# Mutating a nanobody against FlaD2

The target is the Fla cluster protein FlaD2 from Haloferacales.

Target sequence: MSGDATGPESRPDSQPVADGRGAEERHPEDVRFGERARALAAEAREARESFDPPPSSAADRRALECARDGVGPAVSLYIRARTGDRLVSFTGEEFELLHRAMNDWLAMYARCYGVDLDADFTVREAAEVLLRTHDVVDTAQLLTCVPERR

Starting nanobody, numbered sequentially along the chain: QVQLVESGGGLVQAGGSLRLSCAASGRTSSIKLIGWFRQAPGKEREIVGAILFGSNKTYYADSVRGRVTISRDYAQNTVYLQMNSLKPEDTAVYYCAAIVSPSRGFFFDPSAYQYWGQGTQVTVSS

Predicted structure:
Amino acid sequence: MSGDATGPESRPDSQPVADGRGAEERHPEDVRFGERARALAAEAREARESFDPPPSSAADRRALECARDGVGPAVSLYIRARTGDRLVSFTGEEFELLHRAMNDWLAMYARCYGVDLDADFTVREAAEVLLRTHDVVDTAQLLTCVPERR
Amino acid sequence: QVQLVESGGGLVQAGGSLRLSCAASGRTSSIKLIGWFRQAPGKEREIVGAILFGSNKTYYADSVRGRVTISRDYAQNTVYLQMNSLKPEDTAVYYCAAIVSPSRGFFFDPSAYQYWGQGTQVTVSS
């Protein structure tokens, strides 16, 4: 648990209490993946807040963009974290942010077709489907069951 | 509410073929996905495959990939499971099930399905 106690407001003249990094120093790759998860979540949240559902004539194109540009990057980050030479460790917060990123984009995907979806899927579920289908649009379709009817 | 009735099960020799039917009635416009499951004696119910009603996209479990095909007859509100190259291991009760309200634990998970048929027995003899 002991981490580096050099926080900005810690200014005593006394010697630092912890001179080691305890269990709290993260592998640089874990930090990098976590930073990417946070960025994806921020991008998804911003996109969702400004999302303007497309007309029916543009629904397929816009839905493809949500899947390819939003769902895909979030799920792919998880897959890379689990399939590299070294398993990447997300913090609990980072993992939650990655889930939120993916589900925000799945909700937007559904809204392209006029469906208000309360998306609460896991990245593991999405990864399992993506690895079998090799197609992020198929993955969104199978998870959400959207579009509903032809 | 939706009702599902399976038919077409029976006894078949190894290497043979069989086509199962899942006839849907009631509020069939609410169906998002039909899944086929099977349960062998002493085993848990497992997915065989599924078809999305919106896009007709299909999914097949690895244990049956290449040997089964799921298709629809829109006019009769019927989903078919065509099984070829049957093996004794395919012996099971086969069920169709419908998702009308997608949620967590999606189409792999029996608990995601709101409606189930009563099942049809398939027996594959050597």

All structures and binding outcomes here are computed, and none has been tested by experiment.

## CDR1 and CDR2 near the target's tail

The binder's K32 rests against target C145 and E148. I'm tempted to drop K to R at position 32 from the panel. Would that mean missing a better predicted binder?

No, predicted binding declines sharply from the baseline, here the starting design. No reliable pose emerges. The charge is preserved, so arginine's broader tip may be the problem.

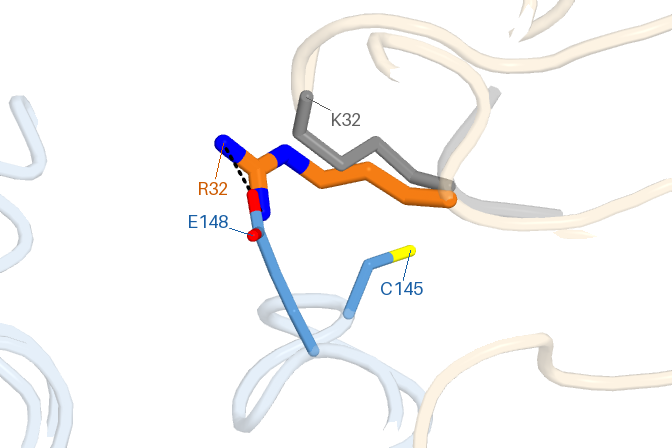
K to R at position 32 near target C145 and E148, with the old side chain gray, the new one orange and target residues blue. Only one of the repeated predictions is pictured each time, with dashes for its possible hydrogen bonds; only those that persist from model to model count as bonds in the text.

Binder G54 grazes target P147, E148, R149 and R150. What is the verdict on G to D at position 54?

Highly detrimental, by prediction. The complex cannot be modelled with confidence. Despite the nearby arginines, this spot may need glycine's small size or backbone flexibility.

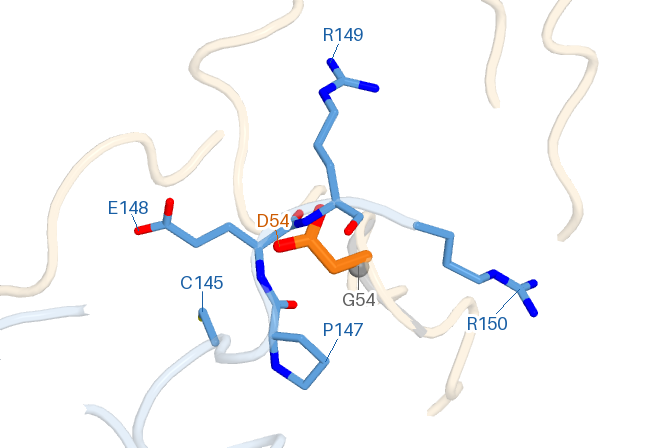
G to D at position 54, overlaid on the baseline pose near target P147 to R150.

## CDR2 and CDR3 along the helices

Binder K57 forms a salt bridge with target D138, while G105 brushes target E125 and F108 brushes target E128. Does predicted binding survive K to R at position 57, G to S at 105 and F to I at 108?

Yes, and it improves greatly, making this candidate the baseline. R57 keeps the bridge, S105 skims target F121 and L143, and I108 packs against E128. Binder K32 and R104 gain salt bridges to target E148 and D118, respectively, and binder Y59 reaches target V129. The overall fit seems tighter, but no single mutation can be credited.

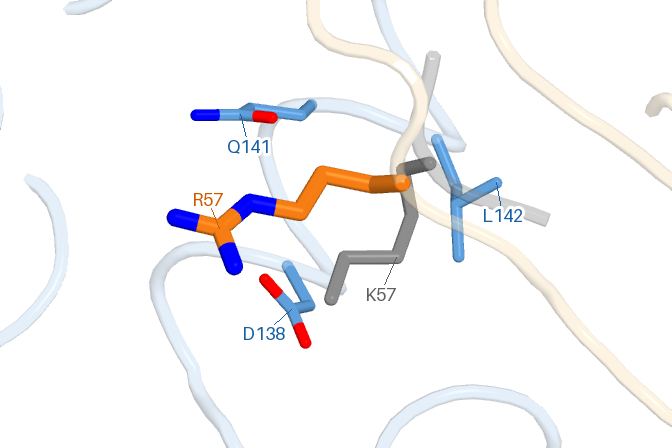
K to R at position 57 beside target D138, Q141 and L142.

Binder Y59 lies against target V129, R132 and L142. Does Y to N at position 59 strengthen the modelled hold?

No, it gets far weaker, with no trustworthy pose. Asparagine is probably too short and polar to cover this patch.

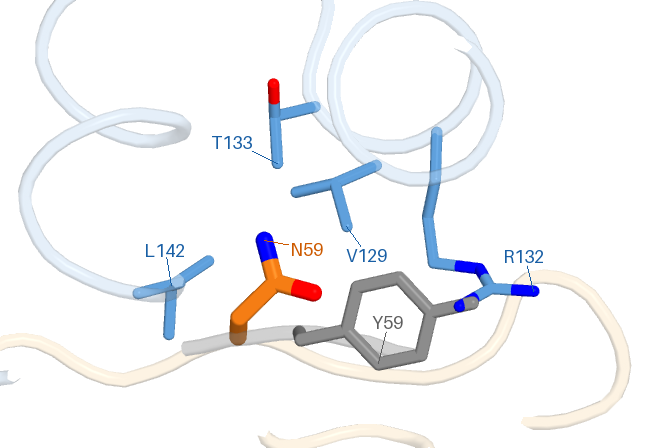
Y to N at position 59 among target V129, R132 and L142.

Binder S55 hydrogen-bonds to target Q141, F106 contacts target E125, V129 and L143, and I108 meets target E128. Is the candidate with S to N at position 55, F to Q at 106 and I to K at 108 a stronger predicted binder than the baseline?

No, much weaker. Its placement is uncertain. Lost hydrophobic packing is a plausible cause, though the mutations cannot be separated.

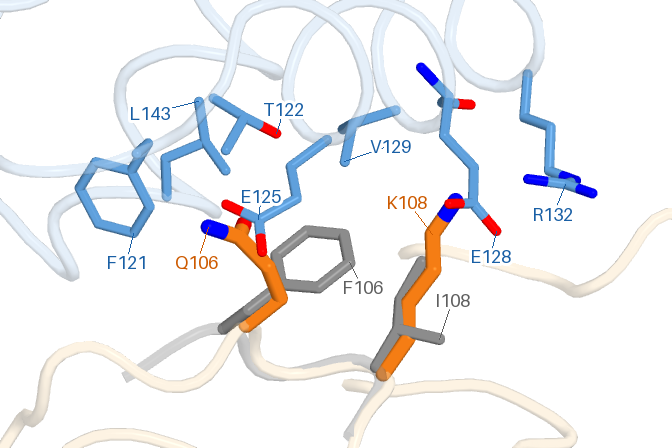
F to Q at position 106 and I to K at 108, overlaid near target E125, E128, V129 and L143.

Binder F107 sits on target V129 and L142. What happens to predicted affinity with F to H at position 107?

It falls steeply, and no dependable pose remains. Histidine's smaller, polar ring likely suits these nonpolar neighbours poorly.

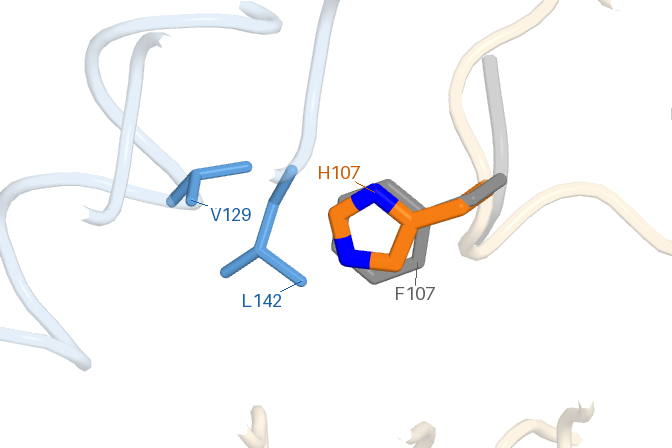
F to H at position 107, overlaid near target V129 and L142.

Binder F53 and T58 lightly touch target R149 and L142, respectively, while Y59 covers target V129, R132 and L142. Would dropping F to I at position 53, T to Q at 58 and Y to W at 59 mean missing a better binder?

No, predicted binding declines heavily. I53 and Q58 make no lasting contact, and W59 keeps R132 and L142 but loses V129. Binder S55 and R104 also lose their bonds to target Q141 and D118, suggesting that the combination shifts the fit.

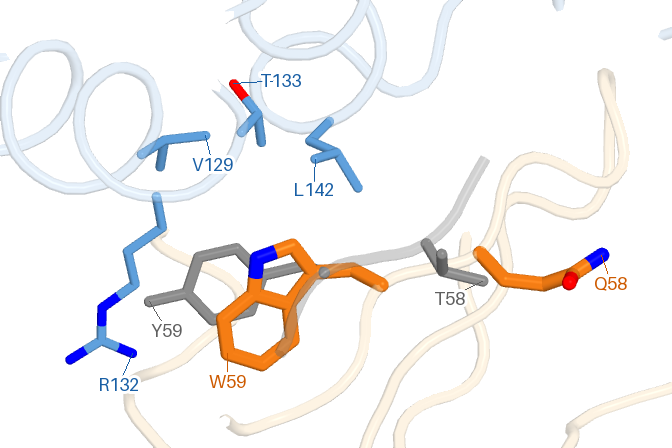
Y to W at position 59 and T to Q at 58 near target V129, R132 and L142.

## Around CDR1 and CDR2

Binder L33 packs against target C145, S55 bonds to target Q141, and S103 skims target L117 and D118. What is the verdict on L to F at position 33, S to D at 55 and S to T at 103?

Strongly detrimental in the prediction, with no credible pose. Crowding at C145 or the added negative charge could each contribute.

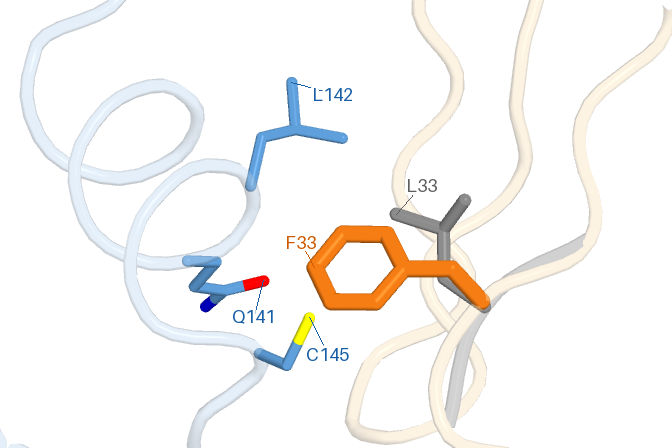
L to F at position 33, overlaid near target Q141, L142 and C145.

Binder N56 has no persistent contact with the target. Does predicted binding survive N to D at position 56?

Yes, essentially intact, and the baseline stays. D56 also stays clear of the target, probably explaining why its charge is tolerated.

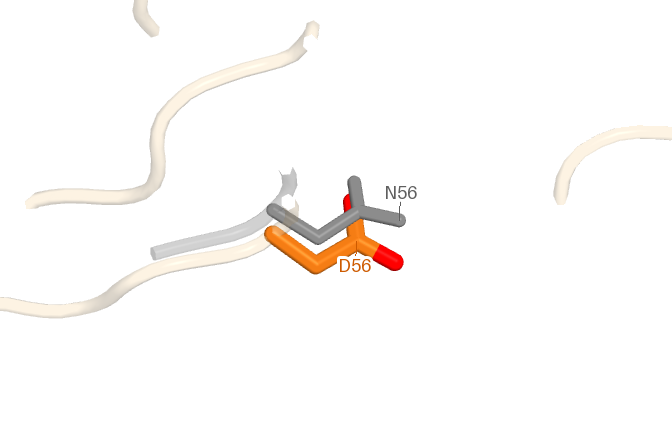
N to D at position 56, with no target residue close enough to draw.

Binder L33 leans on target C145. Does L to V at position 33 strengthen the predicted grip?

No, it weakens greatly, leaving the pose unresolved. Valine is hydrophobic too, so leucine's reach and shape seem to matter.

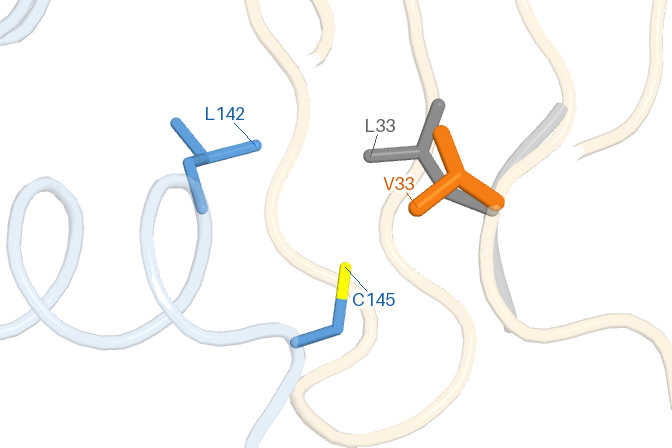
L to V at position 33, overlaid near target L142 and C145.

Binder Y59 spans target V129, R132 and L142. Is the candidate with Y to M at position 59 a stronger predicted binder?

No, far weaker. M59 retains only R132, and binder D62 stops packing against that residue. A flexible chain apparently cannot replace tyrosine's flat ring.

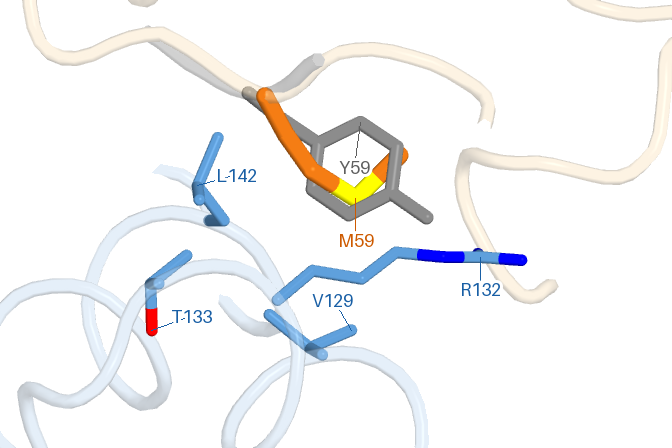
Y to M at position 59 beside target V129, R132 and L142.

Binder L33 contacts target C145, F53 grazes target R149, and S103 brushes target L117 and D118. What happens to computed affinity with L to I at position 33, F to N at 53 and S to K at 103?

It drops sharply. I33 keeps C145, N53 skims target E148, and K103 finds no stable partner. Binder R57 gains a hydrogen bond to target Q141 and R104 a salt bridge to target D120, but binder S55 loses Q141, and L52 and Y59 lose target L142. The new polar contacts apparently fail to offset these losses.

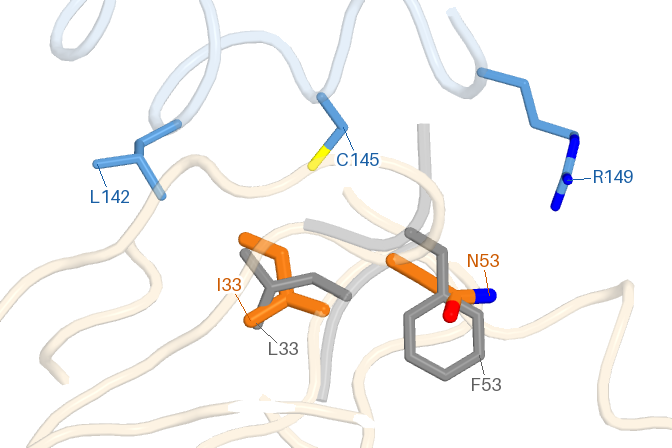
L to I at position 33 and F to N at 53 near target L142, C145 and R149.

## CDR3 and neighbouring CDR2

Binder G54 skirts target P147 to R149, F106 covers target E125, V129 and L143, and F107 covers target V129 and L142. Would discarding G to F at position 54, F to M at 106 and F to Q at 107 mean missing a better binder?

No, predicted binding is much poorer, and the pose is unreliable. Added bulk at 54 and the missing CDR3 rings are both suspects.

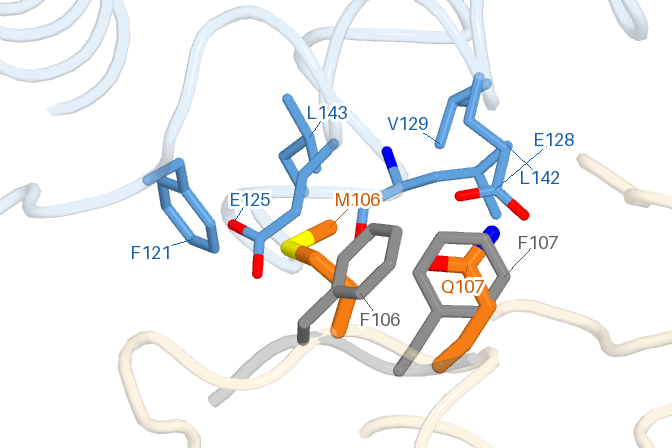
F to M at position 106 and F to Q at 107, overlaid near target V129, L142 and L143.

Binder L52 contacts target Q141, L142 and C145, R104 pairs with target D118 and touches D120, and S105 grazes target F121 and L143. What is the verdict on L to T at position 52, R to E at 104 and S to R at 105?

Very detrimental, as modelled, with no convincing pose. Glutamate could be repelled by the aspartates, but the other mutations may matter as much.

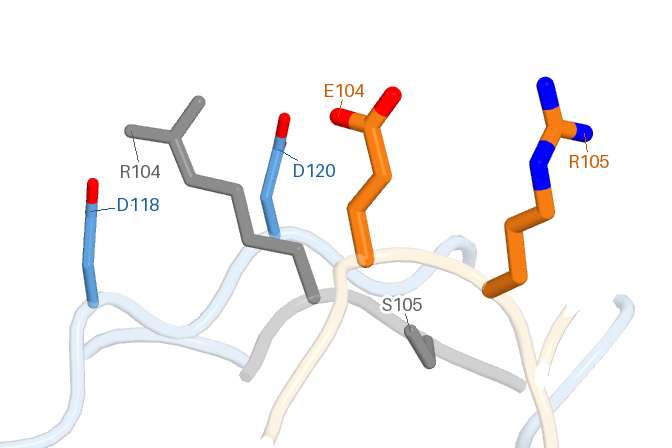
R to E at position 104 and S to R at 105, overlaid near target D118 and D120.

Binder G54 borders target P147 to R149, F106 rests on target E125, V129 and L143, and I108 on target E128. Does predicted binding survive G to L at position 54, F to L at 106 and I to Y at 108?

No, it weakens severely, and the binder cannot be placed reliably. Replacing G54 again accompanies a loss, though it is not isolated here.

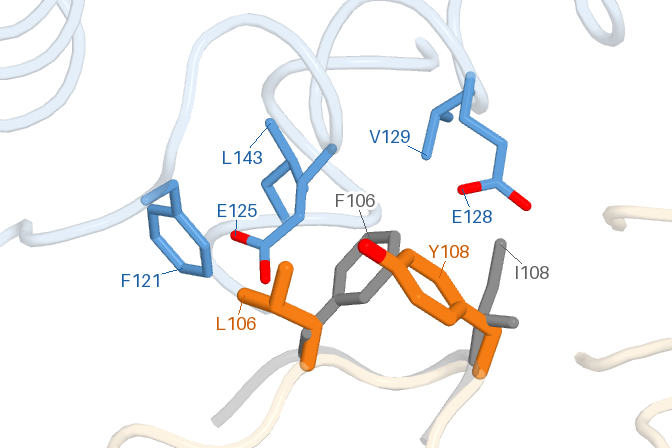
F to L at position 106 and I to Y at 108, overlaid near target E125, E128, V129 and L143.

Binder F107 bridges target V129 and L142. Does F to L at position 107 strengthen the modelled hold?

No, it gets much weaker. L107 touches only L142, and binder I108 loses target E128. Hydrophobicity alone seems insufficient.

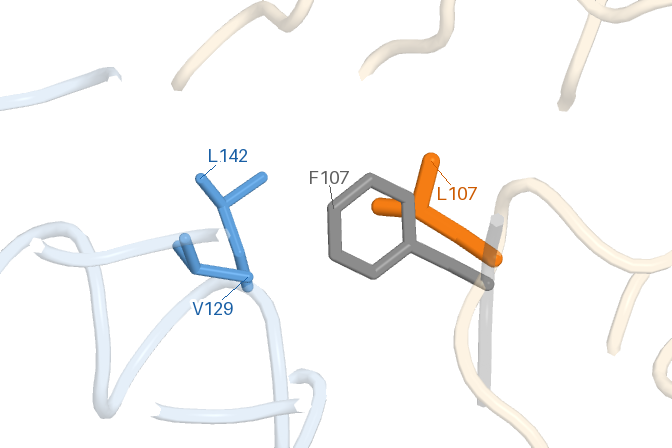
F to L at position 107 beside target V129 and L142.

With binder F107 still on target V129 and L142, is the candidate with F to W at position 107 a stronger predicted binder?

No, far weaker, and without a secure pose. Alongside histidine and leucine, this suggests a site closely matched to phenylalanine's size and shape.

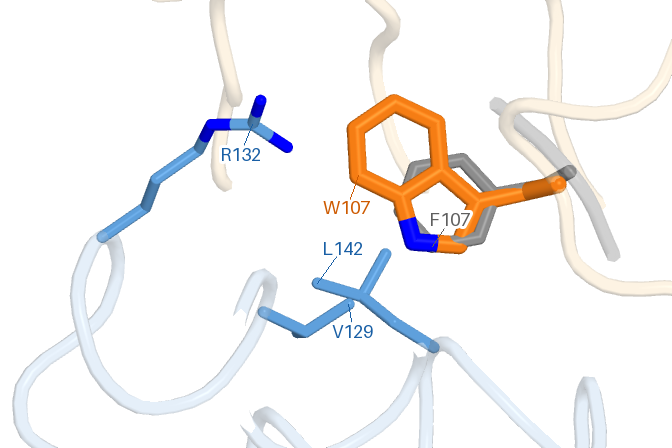
F to W at position 107 near target V129, R132 and L142.

Binder R57 packs against target D138 and forms a salt bridge with it. What happens to predicted affinity with R to V at position 57?

It rises, and this candidate becomes the baseline. V57 still touches D138 and adds target L142. Its salt bridge disappears, as does one between binder D62 and target R132, so nonpolar packing on L142 may be worth more than those charge pairs.

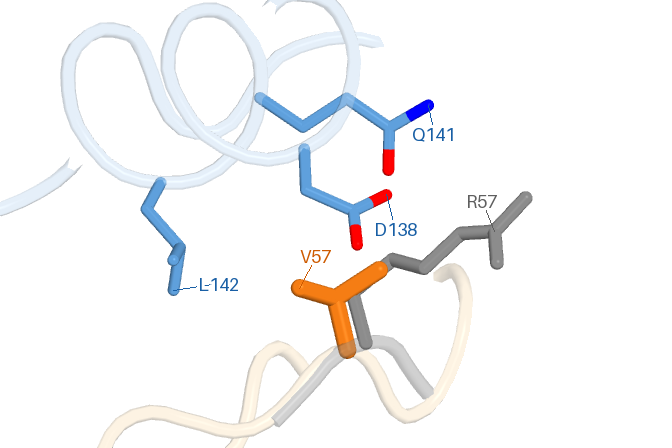
R to V at position 57 beside target D138, Q141 and L142.

## What FlaD2 wants from a binder

The best design carries K to V at position 57, G to S at 105 and F to I at 108. It has a confidently modelled interface and is predicted to bind far better than the start.

Final sequence: QVQLVESGGGLVQAGGSLRLSCAASGRTSSIKLIGWFRQAPGKEREIVGAILFGSNVTYYADSVRGRVTISRDYAQNTVYLQMNSLKPEDTAVYYCAAIVSPSRSFFIDPSAYQYWGQGTQVTVSS

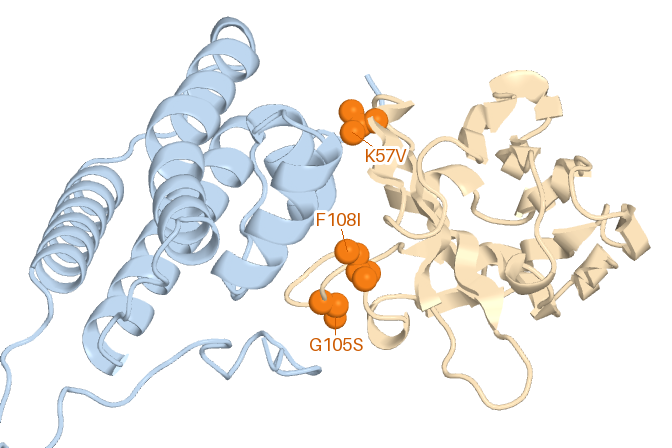
The final complex, with the target pale blue, the binder pale orange and side chains that differ from the start as orange spheres.

The predictions favor well-fitted hydrophobic cover over target V129, L142, L143 and C145. On the binder, that means tyrosine at 59, phenylalanine at 107, leucine at 33 and valine at 57. Binder L52, P102, F106 and I108 also pack there or nearby, though none is tested alone.

Around that patch, the favored design pairs binder K32 with target E148, R104 with target D118 and S55 with target Q141. Position 56 tolerates aspartate, and 57 needs no charge.

The predictions argue against replacing binder G54, shortening L33, or exchanging Y59 or F107 for the side chains tried here. Even conservative swaps, such as K to R at position 32, can carry a large predicted cost.